# Redesigning a nanobody against LprB

The target is the putative lipoprotein LprB from Mycobacterium bovis.

Target sequence: CSDSGDNKPGATIPSTPANAEGRHGPFFPQCGGVSDQTVTELTRVTGLVNTAKNSVGCQWLAGGGILGPHFSFSWYRGSPIGRERKTEELSRASVEDINIDGHSGFIAIGNEPSLGDSLCEVGIQFSDDFIEWSVSFSQKPFPPPCDIAKELTRQSIANSK

Starting nanobody, numbered sequentially along the chain: QGQLVESGGGLVQPGGSLRLSCADAGDDSIGYYEAWYRQAPGKERELVARIANGGSIIYADFVKGRFTISRDNAKSTLYLQMNSLKPEDTAMYYCARADFRGVKRVNYYWGQGTRVTVSA

The two are predicted to dock like this:
Amino acid sequence: CSDSGDNKPGATIPSTPANAEGRHGPFFPQCGGVSDQTVTELTRVTGLVNTAKNSVGCQWLAGGGILGPHFSFSWYRGSPIGRERKTEELSRASVEDINIDGHSGFIAIGNEPSLGDSLCEVGIQFSDDFIEWSVSFSQKPFPPPCDIAKELTRQSIANSK
Amino acid sequence: QGQLVESGGGLVQPGGSLRLSCADAGDDSIGYYEAWYRQAPGKERELVARIANGGSIIYADFVKGRFTISRDNAKSTLYLQMNSLKPEDTAMYYCARADFRGVKRVNYYWGQGTRVTVSA
């Protein structure tokens, strides 16, 4: 087992100074290396607009609205995935462990009474970093959101350096 | 989950005015957008206007200066002032909110709606 990012209980050596750098995972290109075309093809939502695109995240919306389908990629450097998982457990219908291409994380499902399981979020840990894909639909019909979130995640992992 | 309550709808003649209100009990300490949507019979729900908690505003093309979105932060109330109403503005009007953390939409919801009917 490697010491990737956690203090061990009962450490026998002086603790790391409070300002020591955490351990970072790989580099993720903008939007996790996923193109607008790929998002459109996987979600089958036409008219998506990439309304934010920067080094730590991207979002896509249909028609510029705030209640339509919403898709996002987030890259959190130096932030423990456990805090995000706890937030998901408070707000989502289910949160389960997942492993994608050898990397551990969570998969969370959101449920709307009129839509069913219309939201899926996958968070994957890389040392002291994590990435998260959020896939949210607002009207039927829609493809299975967790299949999309897992595939987007696989592509981002494959695109990481 | 937040709660939104719309009011101010009614029957009005073409050319008339209405002001819609939306009481918003949601958390003001996080990033959010608020909006008015409408749904006419047989049509999809469509954006009318959006306001960010930083004040940025977007209107749908069909508004053409006739409607004004605003928010009274002290009253936690969103407004839509609708002037020069036309029969095609007849719809159920919904107030809506979406909460964000960074680029992730963490929550979204809308109210029960208030009906606007524009007819002679």

Each effect reported here rests on a modelled interface, so structures and outcomes alike are computed, not measured.

## F100Y

The nanobody's F100, in CDR3, rests against H70 of the target. What happens when tyrosine adds a hydroxyl to the ring?

Prediction: The replacement is advantageous, and this mutant becomes the incumbent, the design on which the next replacements are made. Y100 still lies against LprB's H70, so the contacts alone do not explain the gain.

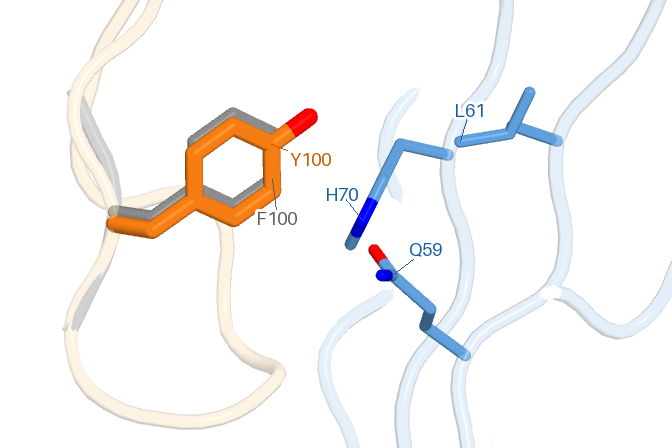
F100Y beside target residues Q59, L61 and H70, with the old side chain gray, the new one orange and the target blue. Dashes in these pictures mark polar contacts in a single prediction; the description keeps to bonds found in a majority of the models.

## E34Q

E34, in CDR1, only grazes the target's I66. Does trading its negative charge for a neutral amide matter?

Prediction: E34Q is tolerated, with no real change, and the incumbent stays. Q34 makes the same glancing contact, which suggests that the charge contributes little here.

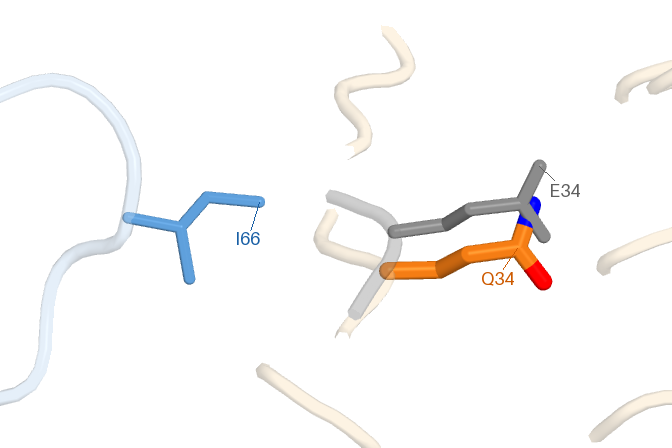
E34Q with the target's I66.

## I58D

The nanobody's I58, in CDR2, has no lasting contact with LprB. How does aspartate fare in its place?

Prediction: This mutant is damaging and is set aside. D58 also stays clear of the target, but the nanobody's R50 loses its packing against LprB's I66, while framework residue Y37 gains some. Any effect is presumably indirect, perhaps through the positioning of CDR2.

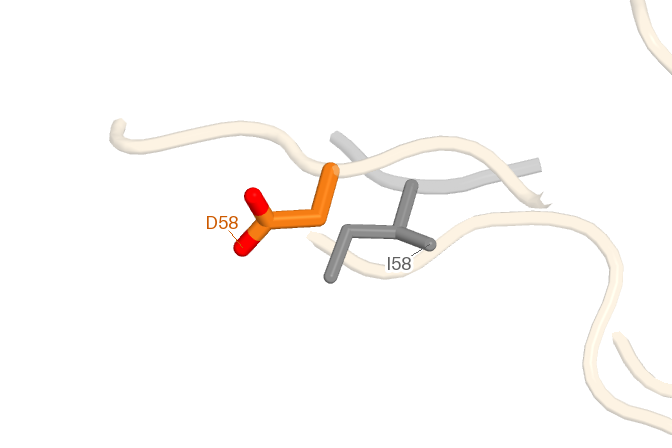
I58D, with no target residue near enough to be drawn.

## Y100S

The incumbent's Y100 leans on the target's H70. What if serine replaces it, keeping a hydroxyl but dropping the ring?

Prediction: Y100S is severely damaging, so tyrosine stays. The mutant cannot be placed on LprB with confidence, which leaves no contacts to interpret. One possibility is that such a small, flexible residue fails to hold CDR3 in shape.

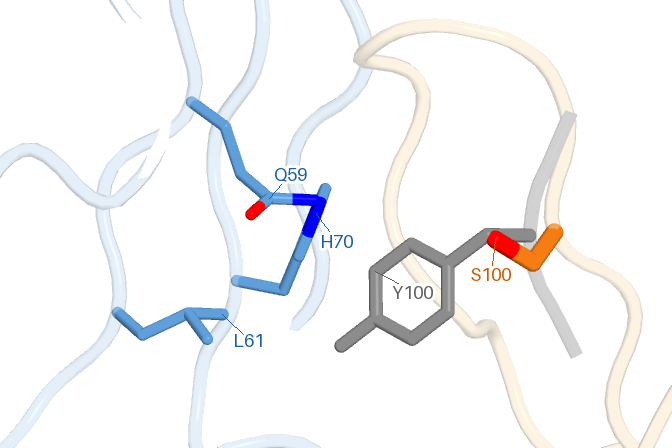
Y100S with target residues Q59, L61 and H70.

## R50S

R50, in CDR2, lies against the target's I66 and hydrogen-bonds to the backbone of its G64. What follows from shortening it to serine?

Prediction: The replacement is probably damaging and is not kept. S50 makes no steady contact with LprB, and the nanobody's A96 also slips off I66. Serine seems too short to span the gap that arginine crosses.

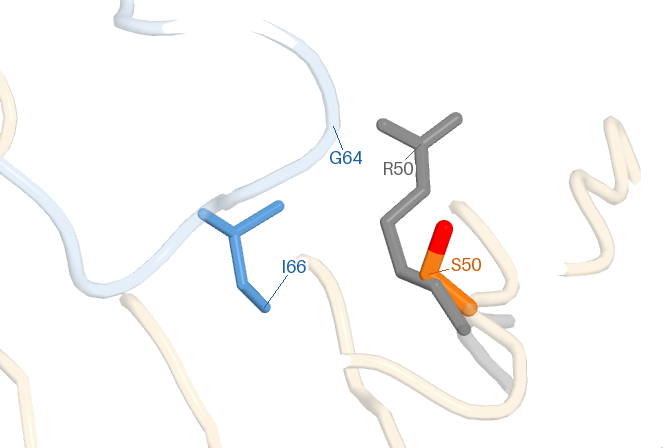
R50S with target residues G64 and I66.

## Y33I + I58D + V106T + Y108G

In the nanobody, Y33 of CDR1 sits against the target's I66, while I58 has no stable partner. In CDR3, V106 forms a backbone hydrogen bond with LprB's R92, and Y108 covers its L67. How do these four replacements fare together?

Prediction: The combination is tolerated but brings no gain, and the incumbent stands. I33 and T106 preserve the old contacts, D58 remains out of reach, and G108 hardly meets L67. The nanobody's Y37 and A96 lose packing, while its R105 picks up L67 and its V103 gains a backbone hydrogen bond to the target's Q59. Since I58D is damaging alone, the other replacements may be offsetting it.

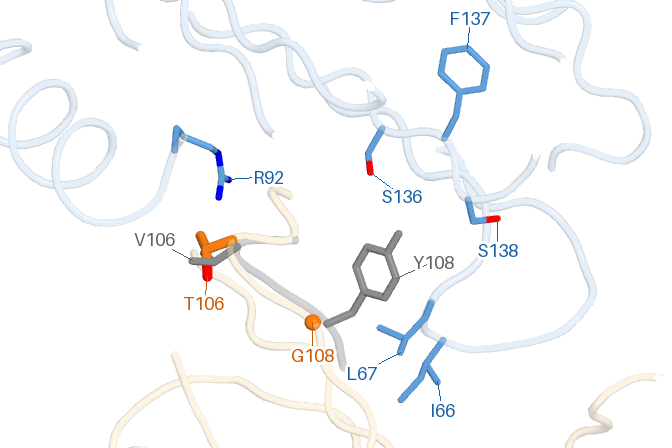
Y108G and V106T with target residues including I66, L67, R92 and S136.

## Y100T

The ring of the nanobody's Y100 still sits on the target's H70. What does threonine, small and branched, do here?

Prediction: Y100T is tolerated, about level with the incumbent, and is not adopted. T100 has no persistent target contact, but the nanobody's Y33 now packs against and hydrogen-bonds to LprB's Q59, and its R45 reaches the target's L67. A ring is therefore not essential in the model. These new contacts may compensate, or threonine's branch may restrain the loop in a way serine cannot.

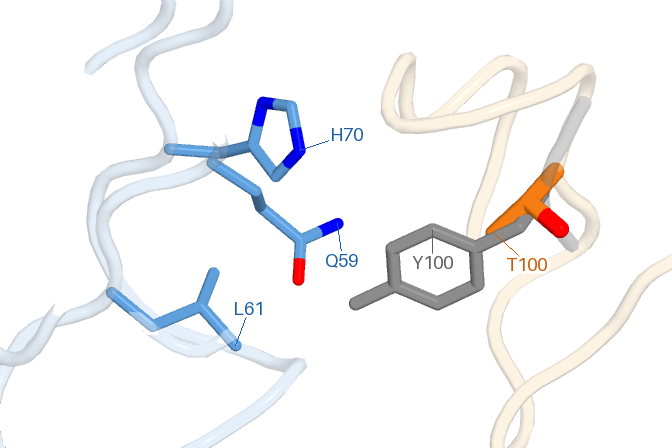
Y100T with target residues Q59, L61 and H70.

## Y33I + E34L + Y100F + V106T

The nanobody's Y33 presses on the target's I66, which E34 only brushes. Its Y100 meets LprB's H70, and its V106 has a backbone hydrogen bond with LprB's R92. What comes of changing all four, including a return to phenylalanine at 100?

Prediction: Together they are damaging, and the mutant is dropped. I33, L34 and T106 keep their predecessors' contacts, but F100 only skims the target's Q59 and H70. The nanobody's R50 and A96 lose I66, although its Y37 gains that contact and its V103 bonds to Q59. Undoing F100Y plausibly contributes, but E34L is not tested alone and could share the blame.

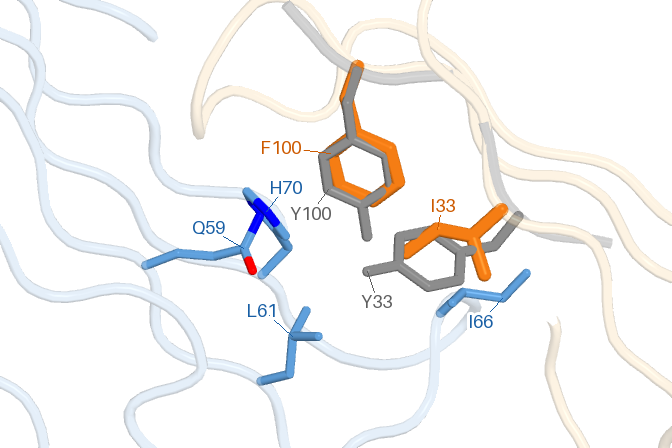
Y33I and Y100F with target residues Q59, L61, I66 and H70.

## A96L + R105I + Y108D + Y109F

All four positions lie in CDR3. A96 nestles against the target's I66 and L67, Y108 rests on L67, and Y109 just reaches it. R105 hydrogen-bonds to LprB's S136 and to the backbone of its I66 and G68, and lies along its H70. How does the interface respond to this set?

Prediction: The mutant is heavily damaging and goes no further. L96 keeps alanine's contacts, but D108 only brushes H70 and F109 has no steady partner. I105 retains the H70 packing and none of the hydrogen bonds, and several contacts shift elsewhere. Losing arginine's hydrogen-bond donors is a likely cause, though the other replacements cannot be cleared.

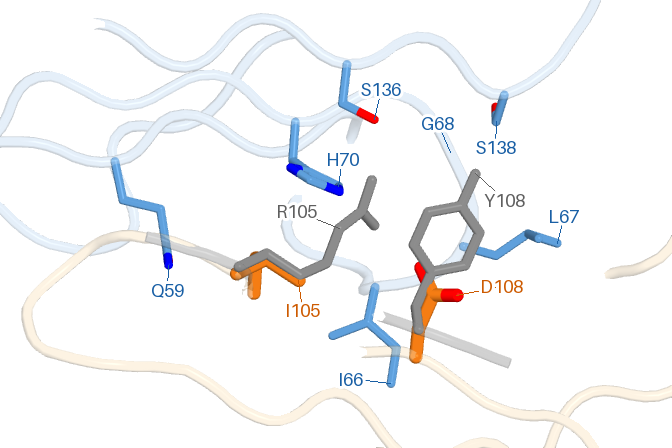
R105I and Y108D with target residues including I66, L67, G68, H70 and S136.

## I30V + Y33I + E34Q + V106T

In CDR1, I30 has no regular target contact, Y33 lies on LprB's I66, and E34 grazes the same residue. In CDR3, V106 shares a backbone hydrogen bond with the target's R92. What is the effect of replacing them together?

Prediction: This set is slightly advantageous and joins F100Y in the new incumbent. Each replaced position keeps its contact pattern, while the nanobody's Y37 gains packing on I66 and its R50 loses it. The contacts offer no clear explanation, and no single replacement can take the credit.

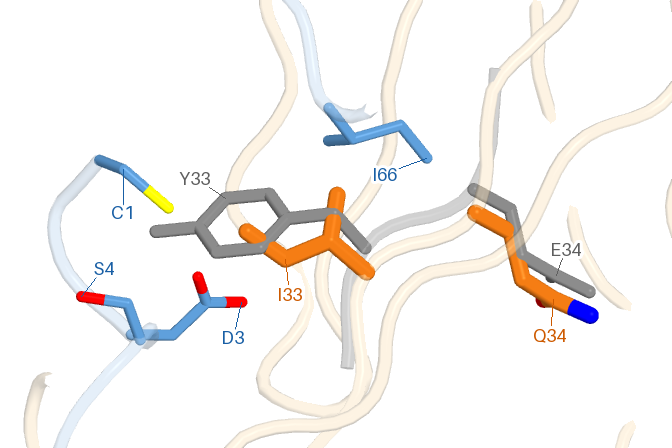
Y33I and E34Q with target residues C1, D3, S4 and I66.

## Y108G

In the new incumbent, Y108 still covers the target's L67. What happens when removing this side chain is the only change?

Prediction: Y108G is slightly advantageous and is carried forward. G108 scarcely touches L67, but the nanobody's R105 now packs there, and its R50 returns to LprB's I66. Framework residue Y37 gives up its packing on both target residues and its hydrogen bond to the L67 backbone. Removing the ring may let R105 settle closer to this target loop.

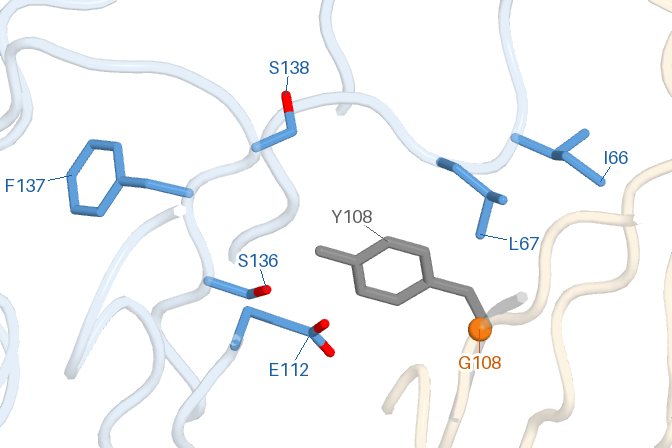
Y108G with target residues including I66, L67 and S136.

## K104N

K104, in CDR3, forms salt bridges with the target's E84, E88, E121 and E132 and packs against E132, despite the like charge of LprB's R92 nearby. How does neutral asparagine compare?

Prediction: The replacement is strongly damaging, and lysine remains. N104 makes only faint contacts, and the salt bridges disappear. The nanobody's T106 also loses its bond to R92, and new contacts elsewhere do not make up the difference. This acidic cluster appears to need a positive charge on a long side chain.

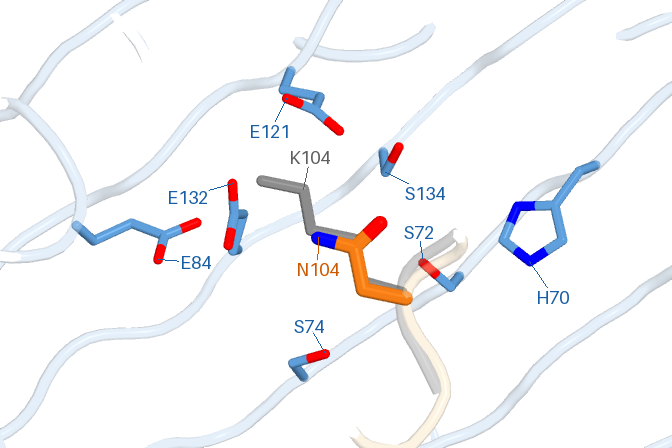
K104N with target residues including E84, E121 and E132.

## R101N

Another basic CDR3 residue, R101, forms a salt bridge with the target's E84. What does asparagine do at this position?

Prediction: R101N is tolerated, with little net effect, so the incumbent is unchanged. N101 only brushes LprB's Y76 and E84, while the nanobody's V103 gains packing on the target's Q59. The bridge may be dispensable because the nanobody's K104 also pairs with E84.

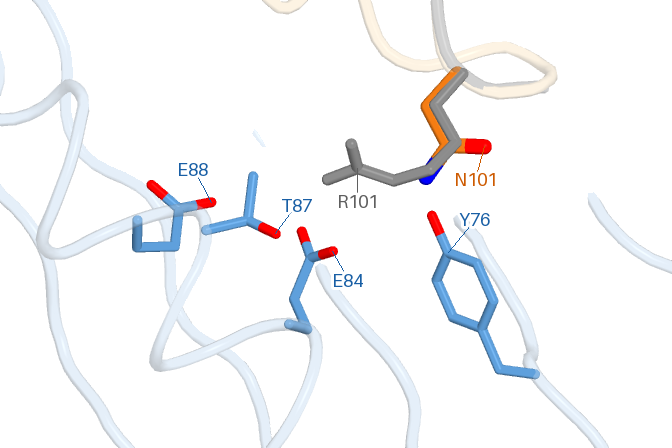
R101N with target residues Y76, E84, T87 and E88.

## R97V

R97, near the base of CDR3, makes only marginal contact with the target's I66 and L67. What if it becomes valine?

Prediction: R97V is severely damaging and is discarded. V97 touches the same residues just as lightly. The nanobody's T106 loses its bond to LprB's R92, while its Y37, E44 and Y100 gain hydrogen bonds to the target. These shifts do not readily explain so large a loss, and R97 may instead support the shape of CDR3 from within.

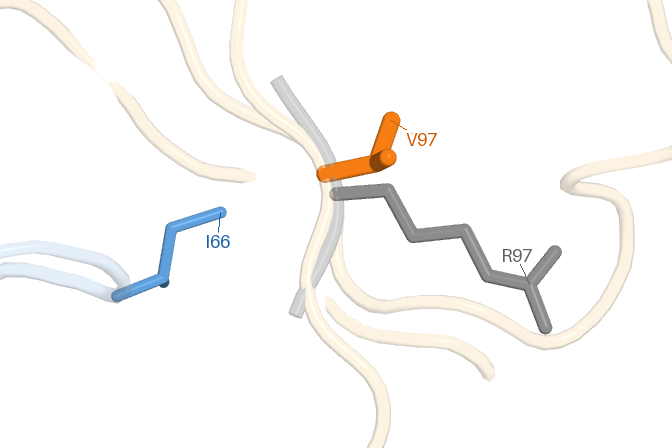
R97V with the target's I66.

## N107F

N107, in CDR3, lightly touches the target's S91 and R92. Does a large aromatic side chain change the picture?

Prediction: Phenylalanine is tolerated without benefit, and N107 is retained. F107 packs against S91, and the nanobody's V103 gains contact with LprB's Q59. A small polar serine probably offers the ring little hydrophobic surface to bury.

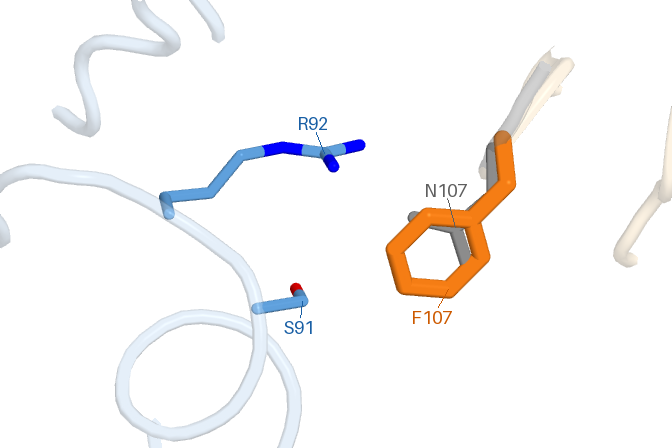
N107F with target residues S91 and R92.

## The resulting design

The best design carries I30V + Y33I + E34Q + F100Y + V106T + Y108G. Relative to the start, this combination is predicted to be highly advantageous, and its interface is modelled with confidence.

Final sequence: QGQLVESGGGLVQPGGSLRLSCADAGDDSVGYIQAWYRQAPGKERELVARIANGGSIIYADFVKGRFTISRDNAKSTLYLQMNSLKPEDTAMYYCARADYRGVKRTNGYWGQGTRVTVSA

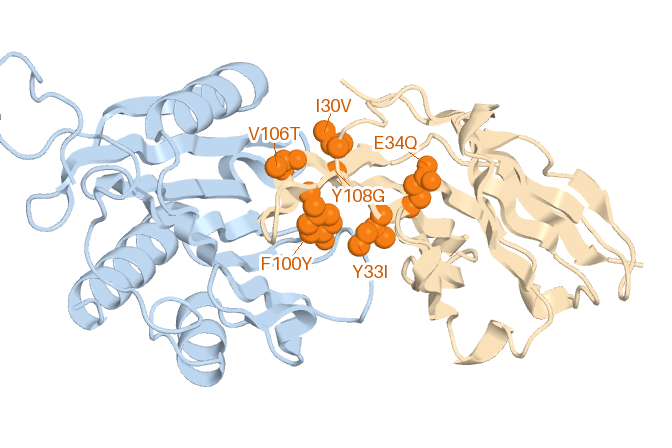
The final complex, with LprB pale blue, the nanobody pale orange and the side chains that differ from the start as orange spheres.

## What LprB wants from a binder

The predictions favor a long, positive side chain at nanobody position 104, facing the target's E84, E88, E121 and E132. They also favor keeping the nanobody's R105, which hydrogen-bonds to LprB's S136 and loop backbone, although that evidence comes from a combined mutant. On either side, the nanobody's V103 and T106 add backbone hydrogen bonds to the target's H70 and R92.

LprB's I66 and L67 form a hydrophobic anchor, covered in the model by the nanobody's nonpolar I33, A35, A96, A98 and W110. The nanobody's Y37 and R50 hydrogen-bond to the backbone of that loop, and arginine's reach at 50 is probably worth keeping. At binder position 100, tyrosine is preferred to phenylalanine, with threonine about as good as tyrosine. Glycine has a slight edge over tyrosine at 108, while 101 and 107 each accept a quite different side chain.

The predictions argue against neutralizing the nanobody's K104 or placing serine at 100. They also disfavor R97V and, on its own, I58D, so a residue with little target contact is not necessarily free to change.